# Mutating a nanobody against a DUF4890 domain-containing protein

The target is a DUF4890 domain-containing protein from Bacteroidota, and the binder is a nanobody (VHH).

Target sequence: MRKKILLLTAFSFVFSNMSFAQNFERVVRQQKASINSIYKKKRIAQREYYKLMDEQHVIGNTIKKYKRDGYFSPEEKNKIAAKQRRAADRIRRYQRNRERY

Starting design: QVQLVESGGGLVQPGGSLRLSCAASGSTSDLVFMGWYRQAPGKQRELVAHIGSTGLAFYADSVKGRFTISRDNAKNTVYLQMNSLKPEDTAVYYCNEEVLRDDYDDYDDYDDYVSWGQGTQVTVSS

Modelled complex:
Amino acid sequence: MRKKILLLTAFSFVFSNMSFAQNFERVVRQQKASINSIYKKKRIAQREYYKLMDEQHVIGNTIKKYKRDGYFSPEEKNKIAAKQRRAADRIRRYQRNRERY
Amino acid sequence: QVQLVESGGGLVQPGGSLRLSCAASGSTSDLVFMGWYRQAPGKQRELVAHIGSTGLAFYADSVKGRFTISRDNAKNTVYLQMNSLKPEDTAVYYCNEEVLRDDYDDYDDYDDYVSWGQGTQVTVSS
Repeated sequence: MRKKILLLTAFSFVFSNMSFAQNFERVVRQQKASINSIYKKKRIAQREYYKLMDEQHVIGNTIKKYKRDGYFSPEEKNKIAAKQRRAADRIRRYQRNRERY
Repeated sequence: QVQLVESGGGLVQPGGSLRLSCAASGSTSDLVFMGWYRQAPGKQRELVAHIGSTGLAFYADSVKGRFTISRDNAKNTVYLQMNSLKPEDTAVYYCNEEVLRDDYDDYDDYDDYVSWGQGTQVTVSS
């Protein structure tokens, strides 16, 4: 009973910490995939593609920086979430107002 | 207010070289893109080269292997090294700075901005 509770608690704690980093990293991968898809479909211009991809690099580097400190503060989580919302908005806006080629 | 200042244009013979530079104000954003556009008479402005905050660079096919874009983040300056110049490179070259907002306020839905230089003439005369 106590060994199972301790293992579950330690397992839950490890998963909880990894879950925040992994969720943010998954969103980066999803947004990159979306950018590649809409670029292949010519829904955004080449310059827009490079801007959106560089933004994903910046977000990815920020996640790595915060993960290296071993602990995501509430402020750090909020900052990454806001950057990812802004990136999602930009992906949508560029499709609506896309520059031609 | 940001003022972009280009320098380095001029008249050069085919095969020659020029180096353009453009100084911008220091932005605190992590998402600053700098680049060079050109416009020849009667043509649309076209992207020549573009470099992002992470150093990711793009070149138009017509200049690959001849032009190199670089930036000095400490001086907020972008450079375009133009080698093996051709008459078709003749144009007004414009510096461009694009700042993308990288902090988000729940009530701000916005706010990328773009700044342009006044342009510098590059003439490649045979």

Residues are numbered sequentially along each chain, not by an antibody scheme. All structures and binding effects here are model predictions, and experiments might show something different.

The starting design sits across two helical stretches of the target. On the first, binder F33 rests against target K51 and D54, binder L31 against E55 and V58, and binder F58 against Q46 and Y50. The CDR2 loop hydrogen-bonds to target D54, while binder E98 forms salt bridges with target R47 and K51. The second stretch presents the basic residues K83, R86, R90 and R93, mostly to the long, acidic CDR3. Each trial mutates the best design so far, called the parent, and is compared with it.

Trial 1. The CDR2 mutation T54S ranks better than the starting design. Serine keeps both of threonine's hydrogen bonds to target D54, one through the backbone and one through the side chain. It still lies against target H57, but without the methyl group it no longer reaches V58. Elsewhere, binder H50 replaces binder Y37 in packing against target R47. The smaller residue may let the loop settle more comfortably around the aspartate. This design becomes the parent.

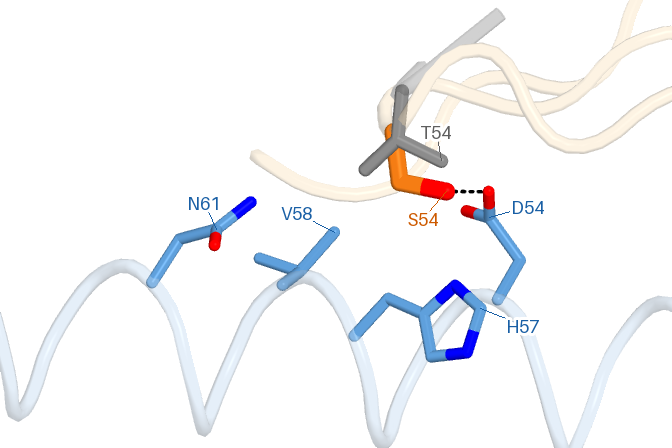
T54S is shown with target D54, H57, V58 and N61, with the old side chain in gray, the new one in orange and target residues in blue. The close-ups each come from a single predicted structure, whose polar contacts are dashed; only those that persist from model to model count as bonds in the text.

Trial 2. S53R, at the neighboring position, scores below the parent. The backbone hydrogen bond from binder S53 to target D54 disappears, and the arginine only grazes that residue. Binder H50 also loses its packing against target R47. Although arginine could in principle pair with aspartate, no salt bridge forms, perhaps because the long side chain fits poorly here.

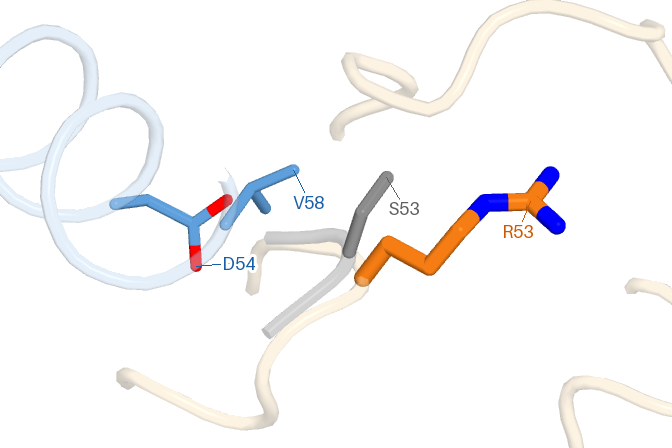
S53R is shown beside target D54 and V58.

Trial 3. L56I in CDR2 and D105V in CDR3 together have a negative predicted effect. Leucine spans target Y50, M53 and D54, whereas isoleucine, which branches closer to the backbone, meets only H57. Binder D105 has a marginal contact with target R86, and valine finds no lasting partner. The lost packing is a plausible cause, but it cannot be separated from the removal of a negative charge.

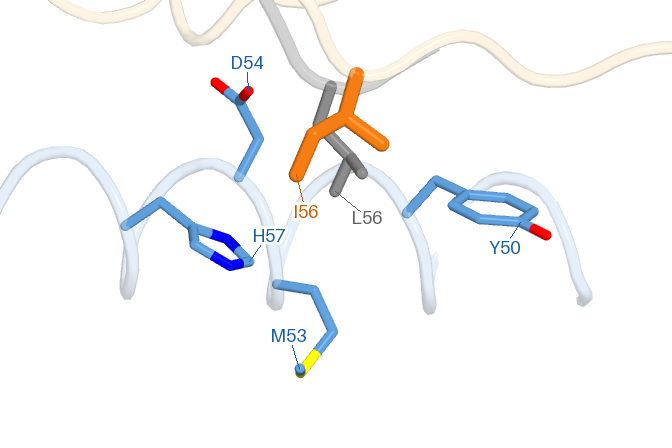
L56I is shown among target Y50, M53, D54 and H57.

Trial 4. With Y110D in CDR3, the design ranks about level with the parent. The tyrosine leans on target D89, while the aspartate forms a salt bridge with target R86 instead. The new charge pair appears to be worth no more than the contact it replaces, and Y110 stays.

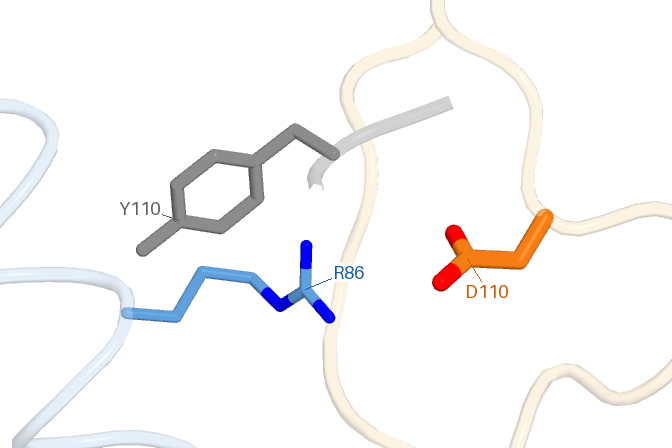
Y110D is shown near target R86, with the old binder laid onto the new pose.

Trial 5. Y104F, also in CDR3, leaves the ranking essentially unchanged. Without its hydroxyl, the ring still contacts target K79 and adds A82, while binder L100 picks up target K51. The extra packing brings no evident benefit, and the mutation is not kept.

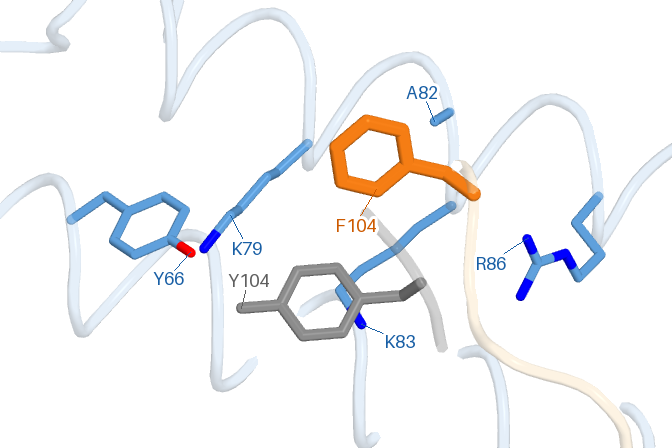
Y104F is shown with target Y66, K79, A82, K83 and R86.

Trial 6. The predicted effect of Y110Q is neutral. Glutamine gives up the contact with target D89 and makes no consistent one of its own, although the backbone of binder R101 gains a hydrogen bond to target R86. Aromatic, acidic and neutral polar residues fare alike at binder position 110, suggesting that little depends on it. The parent stands.

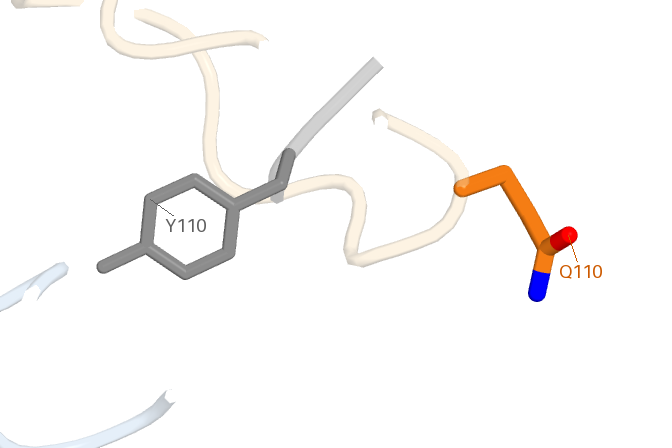
Y110Q is shown with the old binder laid onto the new pose and no target residue near enough to draw.

Trial 7. Y104Q scores about the same as the parent. Packing against target K79 gives way to a glancing contact with R86. The ring at binder position 104 therefore seems dispensable, but removing it gains nothing and the tyrosine remains.

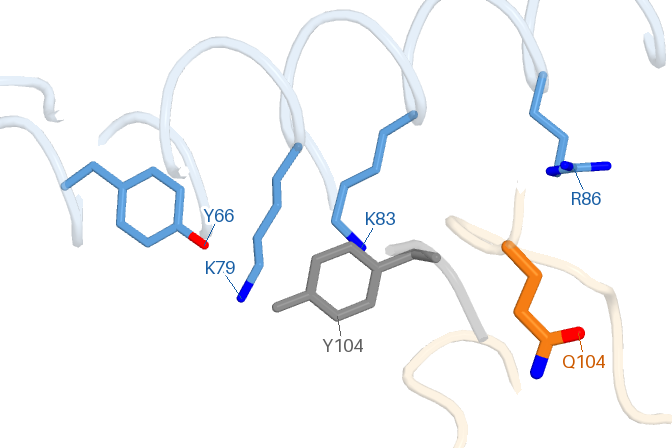
Y104Q is shown with target Y66, K79, K83 and R86.

Trial 8. Combining S54D with Y104E gives a design that ranks worse. Binder position 54 loses both hydrogen bonds to target D54 and its contact with H57, and now places one carboxylate beside another. Binder E104 still lies against target K79, as the tyrosine does. Elsewhere, binder Y37 regains packing with target R47, and binder E98 comes near the like-charged target E99. Since position 104 tolerates other changes, S54D is the likelier cause, though it is not tested alone.

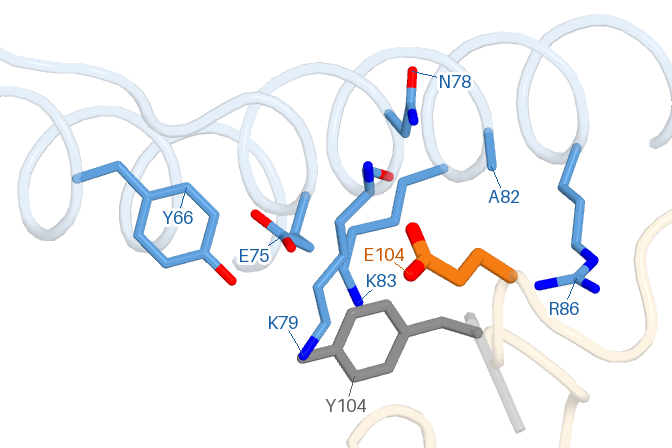
Y104E is shown amid target residues including K79, A82, K83 and R86.

Trial 9. G55P in CDR2, paired with Y107W in CDR3, scores below the parent. The glycine only brushes target D54, while proline rests against H57. The tryptophan loses even the faint contact that tyrosine makes with target R86. These contacts do not explain the decline. Proline may strain the loop, but either mutation could be responsible.

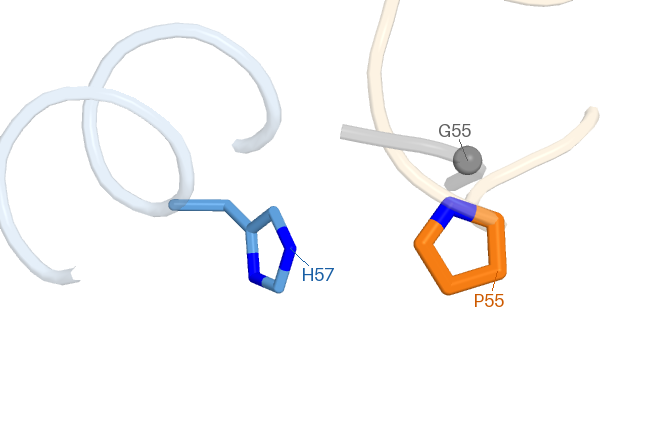
G55P is shown next to target H57.

Trial 10. For L100S in CDR3, the predicted effect is negligible. Leucine lies along target R90, which the shorter serine scarcely reaches, and binder L47 and H50 both lose their packing against target R47. Hydrophobic bulk at position 100 seems to contribute little. The parent is retained.

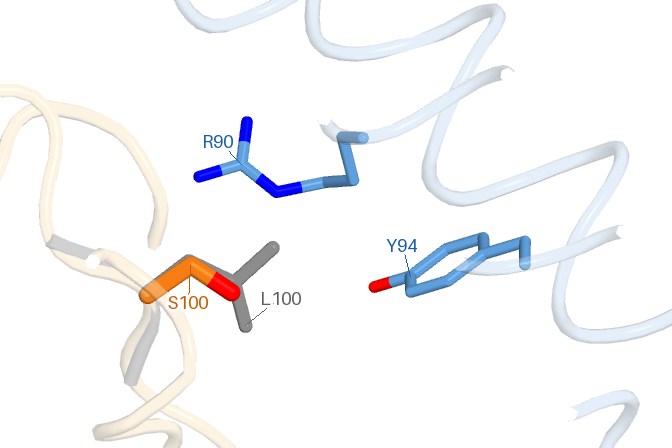
L100S is shown with target R90 and Y94.

Trial 11. The CDR3 mutation D108E ranks alongside the parent. The longer acid trades a marginal contact with target R86 for an equally marginal one with R93, and binder L47 loses contact with target R47. Neither acid forms a salt bridge, which may explain why length makes no difference. The mutation is set aside.

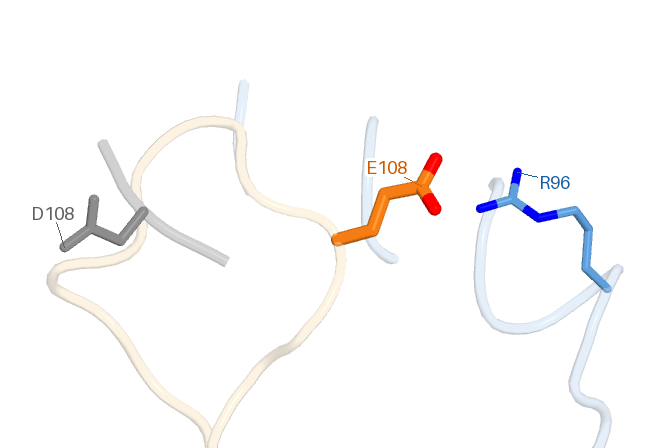
D108E is shown near target R96, with the old binder laid onto the new pose.

Trial 12. G55A scores on a par with the parent. Alanine, like glycine, hardly engages target D54, and binder L47 again parts from target R47. The loop apparently has room for a methyl group but gains nothing from it, so glycine stays.

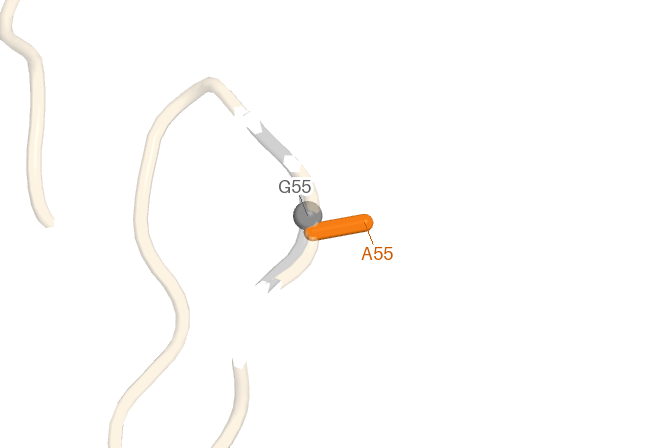
G55A is shown with no target residue close enough to draw.

Trial 13. F58L in CDR2 has a positive predicted effect. Leucine preserves the ring's contacts with target Q46 and Y50 and adds R47, which binder L47 releases. Binder H50 also gains packing against target K51. A smaller, more flexible hydrophobic side chain may follow this part of the helix better than a flat ring. F58L joins T54S in the parent.

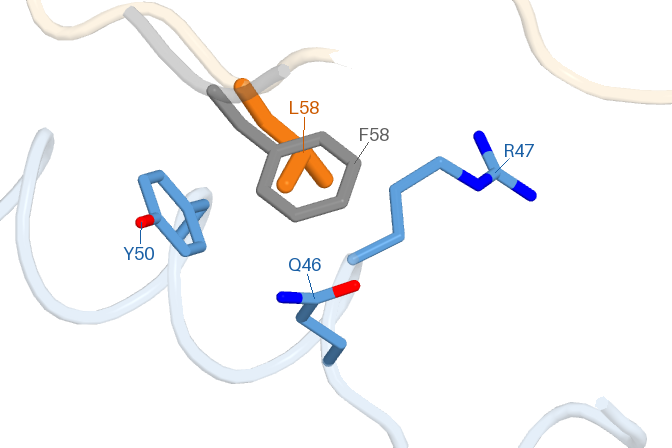
F58L is shown against target Q46, R47 and Y50.

Trial 14. S53R, now made in the parent carrying F58L, ranks worse. This time the backbone hydrogen bond to target D54 survives, so its loss cannot account for both this result and trial 2. The contacts offer no explanation, although arginine's bulk or its charge near a basic target may be unfavorable.

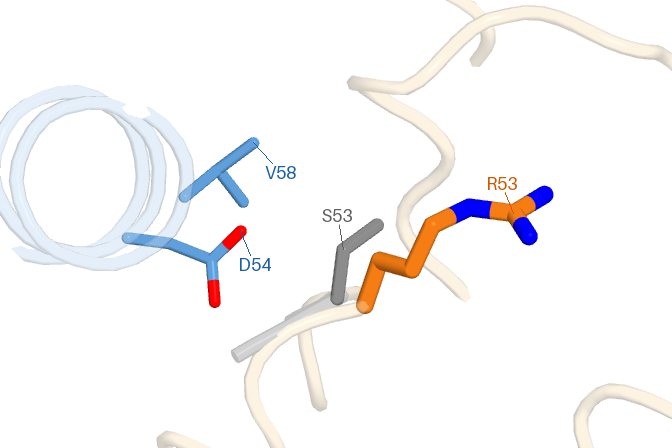
S53R is shown in the F58L background with target D54 and V58.

Trial 15. With F33Y in CDR1 and L100E in CDR3, the design scores above the parent. Tyrosine keeps the packing against target K51 and D54, extends it to Y50, and hydrogen-bonds to the K51 backbone and to R90, linking the two helical stretches. Glutamate lies along target R90 as leucine does, and adds salt bridges to R90 and R93. Binder D30 gains a salt bridge to target R86, against which binder L31 now also rests. Binder H50 exchanges packing with target K51 for a hydrogen bond to Y50, and binder R101 loses its backbone hydrogen bond to target R90. Both mutations seem to add polar partners without sacrificing packing, and neither can be credited alone. Both are carried forward.

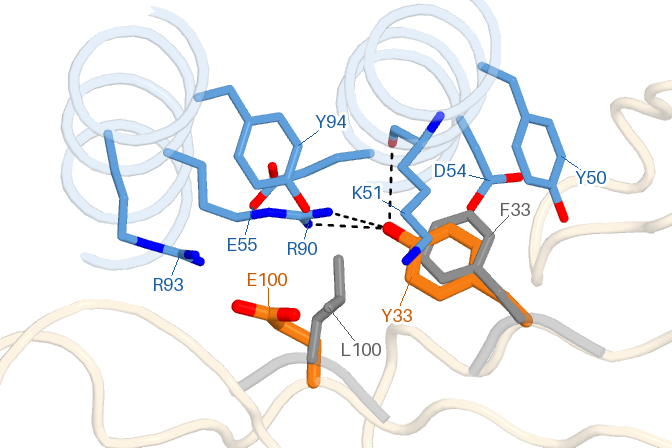
F33Y and L100E are shown with target residues including Y50, K51, D54, R90 and R93.

Trial 16. The predicted effect of Y33A is strongly negative. Alanine removes the ring that covers target Y50, K51 and D54, along with the hydroxyl that bonds to K51 and R90. The binder can no longer be placed on the target with confidence, so no new contacts can be described. Position 33 appears to be an anchor, though this trial does not separate the ring's role from the hydroxyl's.

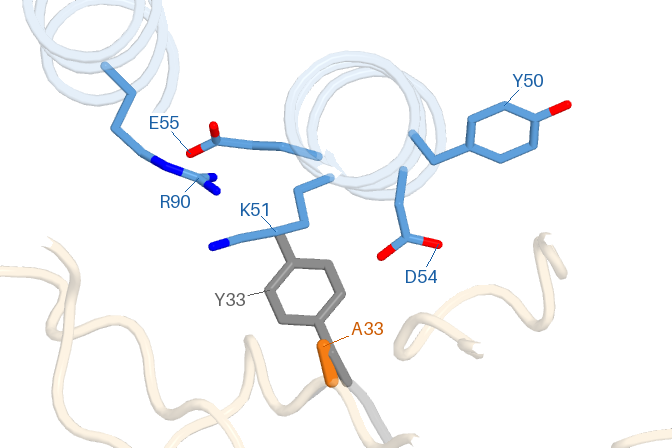
Y33A is shown with target Y50, K51, D54, E55 and R90.

Trial 17. L31V in CDR1 together with G55W in CDR2 ranks far worse than the parent. Leucine contacts target E55, V58 and R86, but the shorter valine holds none of them, and tryptophan merely skims D54, as glycine does. The binder shifts, breaking the salt bridge from its D30 to target R86 and the hydrogen bonds from its Y33 and H50 to target R90 and Y50, respectively. Lost packing, added bulk or both may drive the shift.

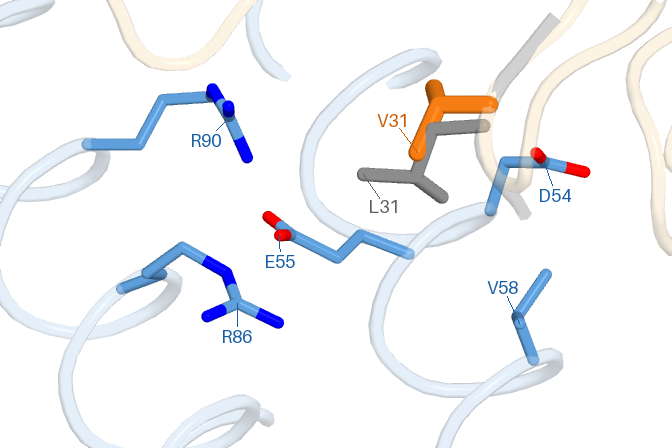
L31V is shown with target D54, E55, V58, R86 and R90.

The best design overall comes from trial 15 and carries F33Y, T54S, F58L and L100E. It ranks far better than the starting design, and its interface is predicted with confidence.

Final design: QVQLVESGGGLVQPGGSLRLSCAASGSTSDLVYMGWYRQAPGKQRELVAHIGSSGLALYADSVKGRFTISRDNAKNTVYLQMNSLKPEDTAVYYCNEEVERDDYDDYDDYDDYVSWGQGTQVTVSS

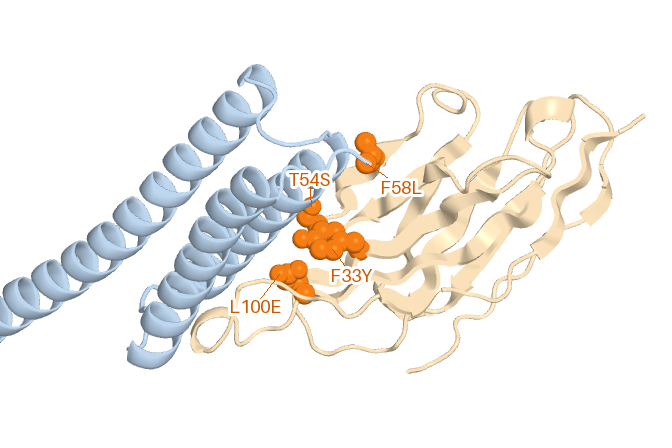
The final complex is shown with the target in pale blue, the binder in pale orange and the side chains that differ from the start as orange spheres.

Against this target, the predictions favor a binder that joins both helical stretches. Tyrosine at binder position 33 reaches from target Y50, K51 and D54 to R90, and leucine at 31 from target E55 and V58 to R86. Around target D54, they favor small serines at binder positions 53 and 54, with leucines at 56 and 58 covering the helix near target Y50. Acidic residues at binder positions 30, 98 and 100 complement target K83 and R86, K51, and R90 and R93, respectively. Binder positions 104, 108 and 110 tolerate the single mutations tried but gain nothing from them.

The predictions disfavor arginine at binder position 53 and, strongly, removal of the ring at 33. On the less certain evidence of paired mutations, they also argue against an acid at 54 facing target D54, β-branched replacements for the leucines at 31 and 56, and proline or tryptophan at 55.